Designing a minibinder against a long-chain-fatty-acid--CoA ligase

The target was the long-chain-fatty-acid--CoA ligase from Microbacteriaceae.

Target sequence: MILRAGTNVHPTEIERVLEAHPAVRGAVAFGVPDVDLGQRIEAVVDATGSDVTEERLLAWIASRLDASRRPAAVHVVASPVRDDAGKTSRRAYARRYADPGDQRG

Starting minibinder: SEAERRERERARREARRYFEEYVDEFLRENGRRITLEDLEDFVEEVYDHYFGILSLEDIDLLEEEVKRLYEAAQ

Predicted structure:
Amino acid sequence: MILRAGTNVHPTEIERVLEAHPAVRGAVAFGVPDVDLGQRIEAVVDATGSDVTEERLLAWIASRLDASRRPAAVHVVASPVRDDAGKTSRRAYARRYADPGDQRG
Amino acid sequence: SEAERRERERARREARRYFEEYVDEFLRENGRRITLEDLEDFVEEVYDHYFGILSLEDIDLLEEEVKRLYEAAQ
Repeated sequence: MILRAGTNVHPTEIERVLEAHPAVRGAVAFGVPDVDLGQRIEAVVDATGSDVTEERLLAWIASRLDASRRPAAVHVVASPVRDDAGKTSRRAYARRYADPGDQRG
Repeated sequence: SEAERRERERARREARRYFEEYVDEFLRENGRRITLEDLEDFVEEVYDHYFGILSLEDIDLLEEEVKRLYEAAQ
């Protein structure tokens, strides 16, 4: 069964906009916990071979996506974010970038 | 906000129903056992579908419940 009932932005919309940037080799969007027990959208970007900054990528996004769809942070890395088959786990990145002290016990 | 909480609660109930339907339909139509990898792949699809609505914690709790049911049915 294919799920079509969602009312929010799909992460591929964010990823596609980031991947349109010439310095970006791959992008993964994910949600992380917020200190108010909510969540916020962030992304990780493979920018291998480029000095592009988070600030430049956020400006790129701001000209191309509505404010409600924009990631709050873009983590710039110099390594692949998808495997050779193009597969990734957004939940794995969400766990990796979650604040260590935000878990409720 | 209260509206956001009601939306999350509705999404949780809907997501649980989708998992139950997935397991039933998969077993009936494919005739093979669902692997844990199959379940994890479907959980990733649910995470993507409810992106911005359900939190990572919501999805992890759902996955844990479904995996318990799967293991109990073995």

All structures and binding outcomes here were predicted from modeled interfaces, and none was measured.

The first trial made Arg6→Glu + Arg33→Lys in the binder, in the first helix and the following loop. Neither arginine had a steady contact with the target. The variant ranked about the same as the starting design, which remained the incumbent, the best design so far. The new side chains were equally uninvolved, which probably explains why even a charge reversal was tolerated.

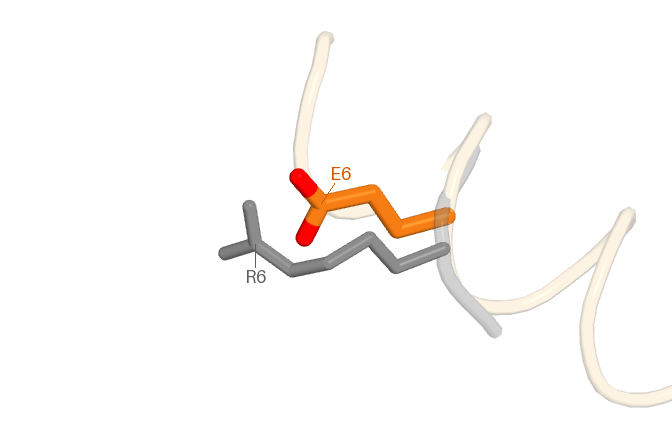
Arg6→Glu, with no target residue near enough to draw; close-ups show old side chains in gray, new ones in orange and target residues in blue. Dashes in these pictures mark polar contacts in a single prediction; the discussion ignores those that don't recur across predictions.

Trial 2 tested Glu44→Asn + Tyr47→Lys in the second helix. Glu44 had hydrogen-bonded to target Ser89 and the Arg90 backbone and formed a salt bridge with Arg91. Tyr47 had lain against both arginines and hydrogen-bonded to the target's Gly31 backbone. The variant ranked far worse, and no reliable binding pose emerged. Removing an acid and replacing a ring with a positive charge probably suited this arginine-rich surface poorly, although the two effects could not be separated.

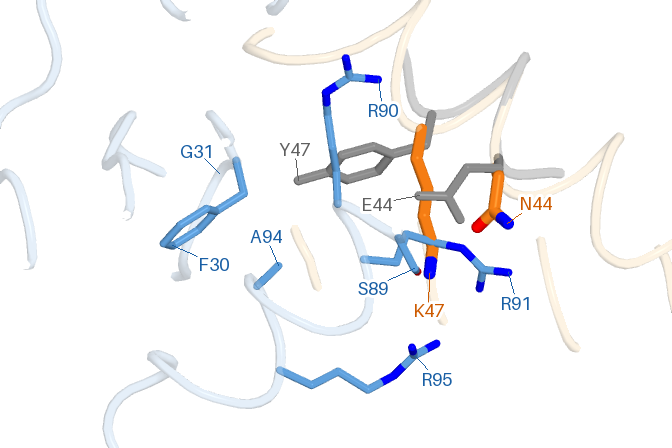
Glu44→Asn + Tyr47→Lys laid onto the earlier pose, near target Gly31, Ser89, Arg90 and Arg91.

Trial 3 combined Glu44→Asp + Gly52→Met, shortening the acid that faced target Ser89 and Arg91 and replacing a loop glycine that had only grazed target Gln39. The pair was expected to enhance affinity, and the variant became the incumbent. Asp44 kept the Ser89 hydrogen bond and Arg91 salt bridge, while Met52 packed against target Gln39 and Ile41. A flexible, nonpolar side chain may have covered strand surface that glycine left bare, but neither mutation was tested alone.

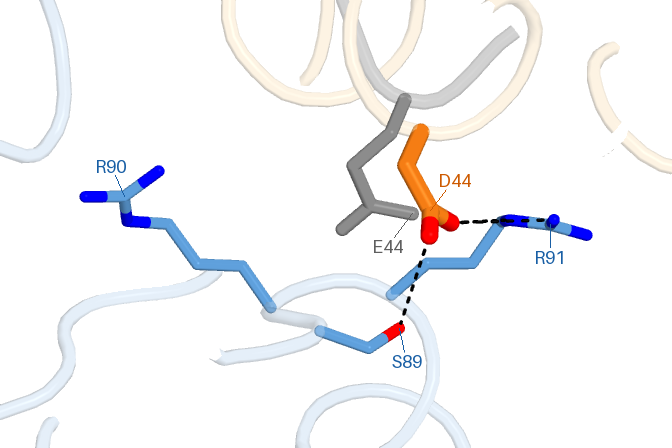
Glu44→Asp beside target Ser89, Arg90 and Arg91.

In trial 4, His49→Tyr + Leu56→Ile altered a second-helix residue resting on target Leu3 and a third-helix residue touching target Ala94 and Arg95. The ranking hardly moved, and the incumbent stayed. Tyr49 additionally reached target Met1 and His10 and made a backbone hydrogen bond with Thr7, while Ile56 added target Arg91. Binder Asp44, however, lost its bond to Ser89, so gains and losses may have canceled.

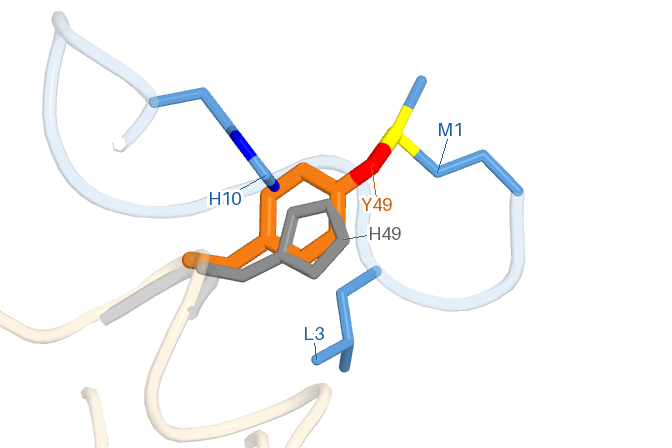
His49→Tyr with target Met1, Leu3 and His10.

Trial 5 removed two acids through Glu45→Ala + Glu63→Thr. Glu45, in the second helix, had touched target Leu3, and Glu63, in the third, had paired with target Arg91. The variant ranked level with the incumbent and was set aside. Neither replacement made a steady contact, but binder Glu40 gained a salt bridge with Arg91, suggesting that one nearby acid could stand in for another.

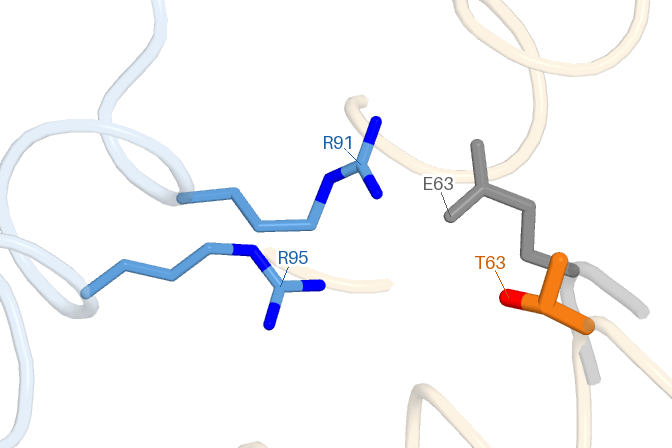
Glu63→Thr near target Arg91 and Arg95.

Trial 6 changed the loop after the second helix with Phe51→Arg + Met52→Ile. Phe51 had nestled among target Val9, Pro11, Phe30 and Gly31, and Met52 had covered Gln39 and Ile41. This design ranked far lower and had no dependable pose. Burying a charge in a largely nonpolar patch is costly, making Arg51 a plausible cause, though the branched isoleucine may also have disturbed the loop.

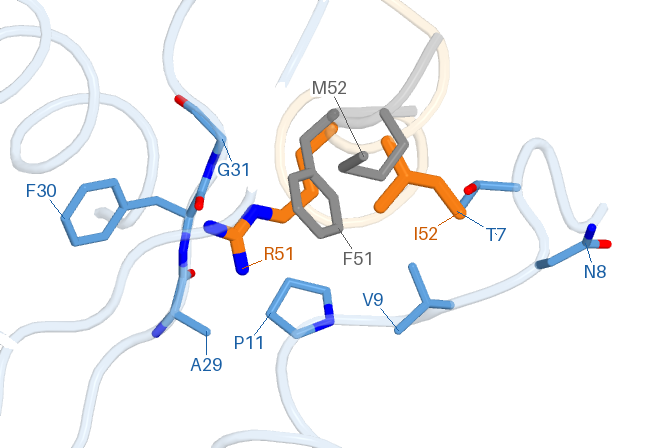
Phe51→Arg + Met52→Ile laid onto the earlier pose, near target Val9, Pro11, Ala29, Phe30 and Gly31.

Trial 7 introduced Tyr22→Glu + Glu45→Gln. Tyr22, in the first helix, had touched target Met1, and Glu45 had touched Leu3. Predicted affinity was essentially unchanged, so neither mutation was kept. Both contacts disappeared, as did that of binder His49 with Leu3, while binder Asp60 gained a salt bridge with target Arg91. Packing on the target's first few residues seemed to contribute little.

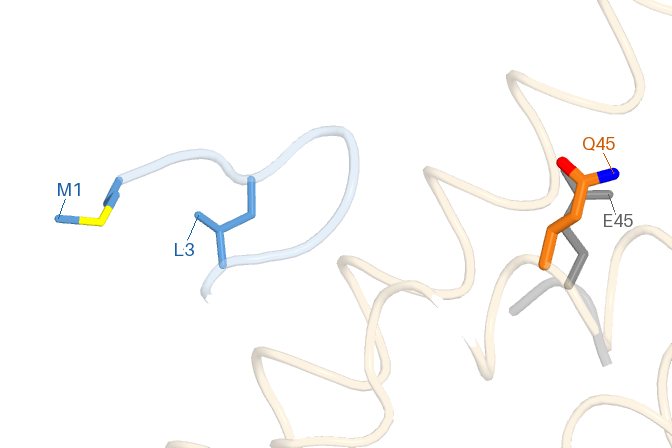
Glu45→Gln near target Met1 and Leu3.

Trial 8 made Val43→Ala + Glu45→Arg in the second helix, where the valine had packed against target Arg91 and the glutamate against Leu3. The variant ranked higher and replaced the incumbent. Ala43 only brushed Arg91 and Arg45 had no steady partner, so their own contacts did not explain the gain. Binder Leu56 now packed on Arg91 and Asp60 formed a salt bridge with it. Perhaps the smaller alanine let that arginine settle against the third helix, but its effect was not isolated.

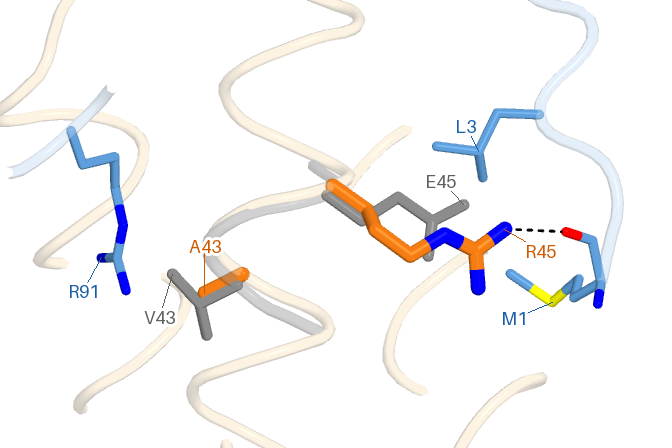
Val43→Ala + Glu45→Arg with target Met1, Leu3 and Arg91.

In trial 9, Tyr18→Asp + Asp44→Glu replaced a first-helix ring touching target Met1 and lengthened the acid bound to Ser89 and Arg91. The design ranked neither better nor worse and was not adopted. Asp18 made no steady contact, while Glu44 kept both partners and added a hydrogen bond to the target's Arg90 backbone. Either acid appeared to serve at position 44, hinting that Met52 had mattered more in trial 3.

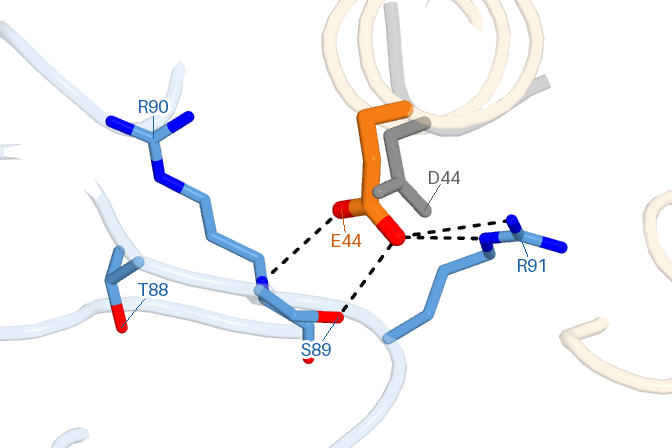
Asp44→Glu beside target Thr88, Ser89, Arg90 and Arg91.

Trial 10 paired Glu29→Arg + Phe51→Leu. Glu29, in the first helix, had no steady target partner, whereas Phe51 in this incumbent spanned target Val9, His10, Pro11, Phe30, Gly31 and Ile41. The mutations were expected to reduce affinity and were dropped. Arg29 remained uninvolved, and Leu51 packed only on Pro11. New hydrogen bonds from the binder backbone at positions 51 and 54 to target Gln39 apparently could not compensate for the broad aromatic ring.

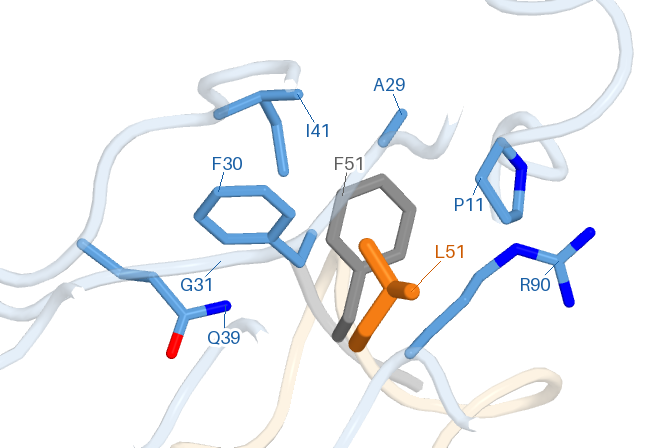
Phe51→Leu among target Pro11, Ala29, Phe30, Gly31, Gln39 and Ile41.

Trial 11 tested Phe51→Tyr + Glu63→Asp, adding a hydroxyl to the ring in that patch and shortening an acid paired with target Arg91. It ranked worse than the incumbent. Tyr51 hydrogen-bonded to the target's Val9 backbone and still packed on Pro11, Phe30 and Gly31, while Asp63 bridged to Arg91 and Arg95. However, the pose shifted, and binder Leu56 lost its packing on target Arg91, Ala94 and Arg95. Accommodating the hydroxyl may have displaced the binder, though Asp63 could have contributed.

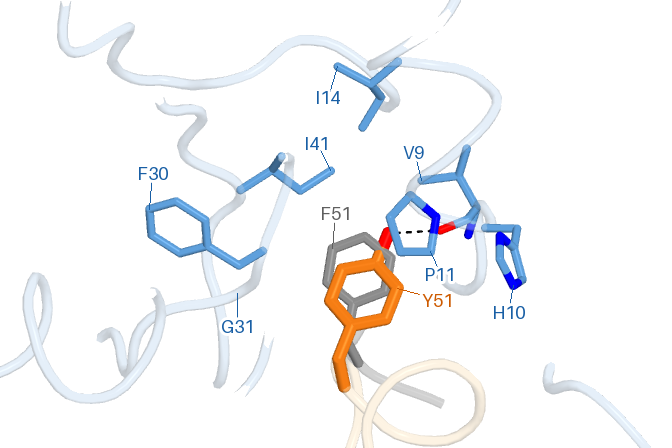
Phe51→Tyr among target Val9, His10, Pro11, Ile14, Phe30, Gly31 and Ile41.

Trial 12 made Met52→Ala + Asp60→Gln. The methionine had rested on target Ile41, and the third-helix aspartate had formed salt bridges with target Arg91 and Arg95. A lower ranking left the incumbent in place. Ala52 still touched Ile41, but neutral Gln60 merely grazed Arg95, and binder Asp44 lost its bond to target Ser89. Lost charge pairing, reduced nonpolar bulk or both could have been responsible.

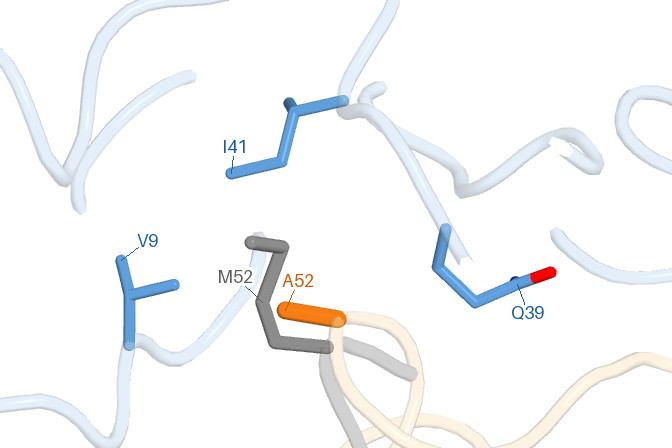
Met52→Ala near target Val9, Gln39 and Ile41.

In trial 13, Asp48→Ala + Phe51→Leu removed the ring along with a second-helix acid that had touched target Pro11 and formed a salt bridge with Arg90. This variant ranked worse and was discarded. The pose moved, Ala48 retained only Pro11, and Leu51 packed on target Pro11, Phe30 and Ile41. Because leucine had already accompanied a decline in trial 10, the cost of losing the salt bridge remained uncertain.

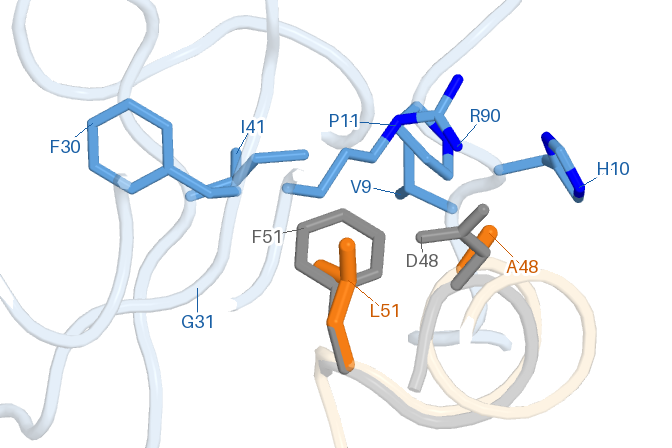
Asp48→Ala + Phe51→Leu near target Val9, Pro11, Phe30, Ile41 and Arg90.

Trial 14 applied Glu14→Arg + Tyr22→Leu to the first helix, where neither residue had a steady target contact in the incumbent. The ranking was much the same, and the incumbent stood. The replacements also found no partners, although the pose shifted and binder Glu40 lost a backbone hydrogen bond to target Arg91. These positions seemed to have little bearing on predicted binding.

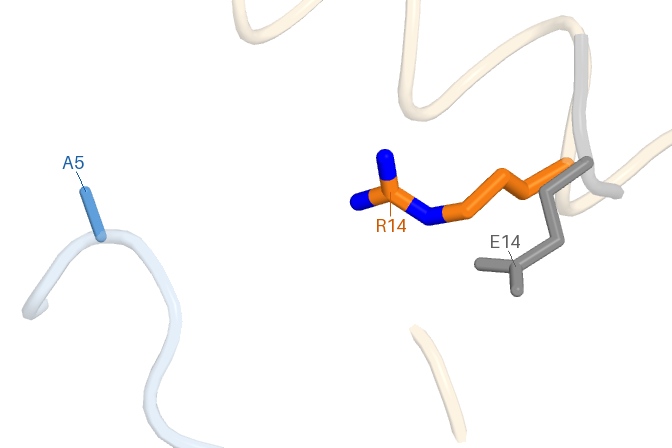
Glu14→Arg near target Ala5.

Trial 15 combined Glu21→Asp + Phe51→Ile, changing a first-helix acid with no steady target contact and the ring that covered the patch around target Pro11. Affinity was predicted to fall, so the pair was rejected. Asp21 made no lasting contact. Ile51 kept target Pro11, Phe30 and Gly31 but lost Val9, His10 and Ile41. As with leucine, backbone hydrogen bonds to target Gln39 appeared, yet nonpolar character without the ring's size and shape seemed insufficient.

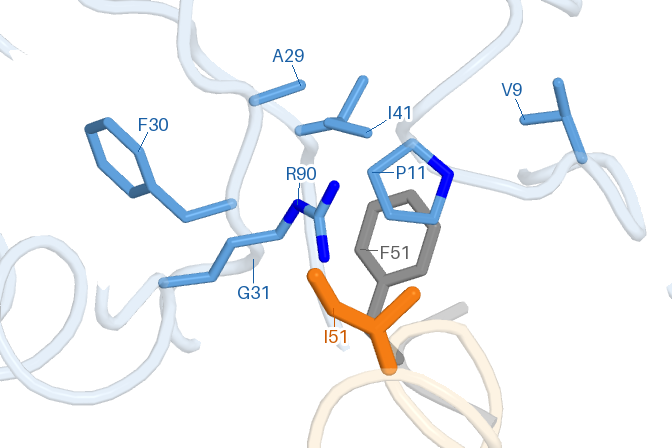
Phe51→Ile among target Val9, Pro11, Ala29, Phe30, Gly31 and Ile41.

Trial 16 made Glu40→Asp + Ser55→Leu. Glu40, in the second helix, had a backbone hydrogen bond with target Arg91, and Ser55, in the loop, had scarcely reached target Gln39. The variant ranked better and became the incumbent. Asp40 kept the hydrogen bond and added a salt bridge to Arg91, while Leu55 packed on Gln39. Nearby, binder Met52 reached target Arg40, and the Leu54 backbone bonded to Gln39. Improved charge pairing and a more closely seated loop were both plausible contributors.

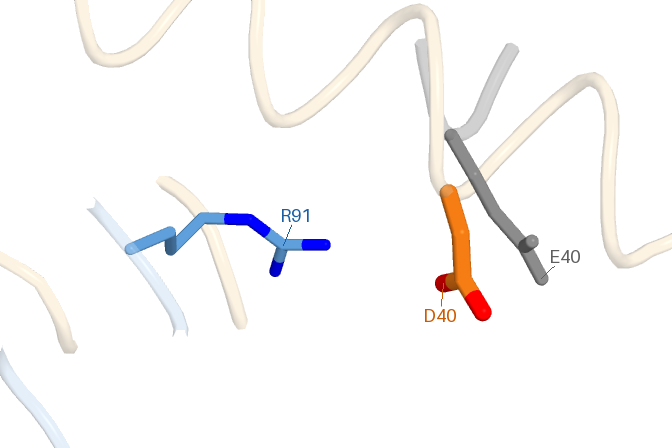
Glu40→Asp beside target Arg91.

That design was the overall best. It carried Glu40→Asp + Val43→Ala + Glu44→Asp + Glu45→Arg + Gly52→Met + Ser55→Leu, ranked far better than the start and had a confidently predicted interface.

Final minibinder: SEAERRERERARREARRYFEEYVDEFLRENGRRITLEDLDDFADRVYDHYFMILLLEDIDLLEEEVKRLYEAAQ

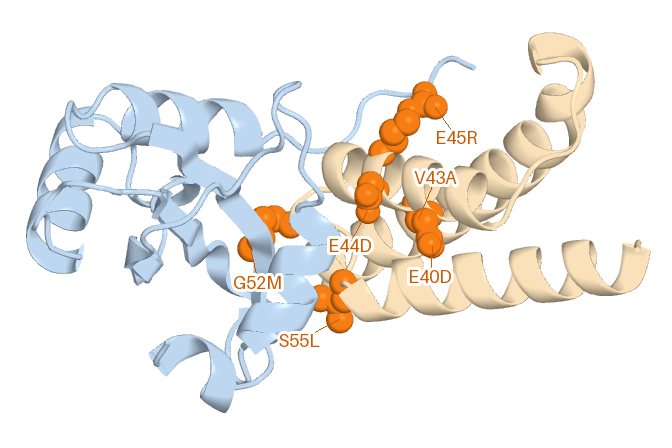
The final complex, with the target pale blue, the binder pale orange and side chains that differ from the start as orange spheres.

Taken together, the predictions favored phenylalanine at binder position 51, against the target's nonpolar patch around Val9, Pro11 and Phe30. Every variant with leucine, isoleucine, tyrosine or arginine there ranked lower, although each carried a second mutation. Beside it, the favored design had sizable nonpolar residues, Met52 and Leu55, covering the target strand from Gln39 to Ile41.

The predictions also favored acids facing target Arg90, Arg91 and Arg95: aspartate at binder positions 40, 48 and 60, and either acid at 44, with Glu63 apparently more dispensable. Binder Tyr47 and Leu56 supplied packing against these arginines, and a small residue at 43 accompanied a gain. The first-helix positions tested and the contacts with target Met1 and Leu3 appeared tolerant. The changes to avoid, on these predictions, were replacing Phe51, putting a positive charge in place of either ring at 47 or 51, and neutralizing the acids at 44, 48 or 60, though each was judged only as part of a pair.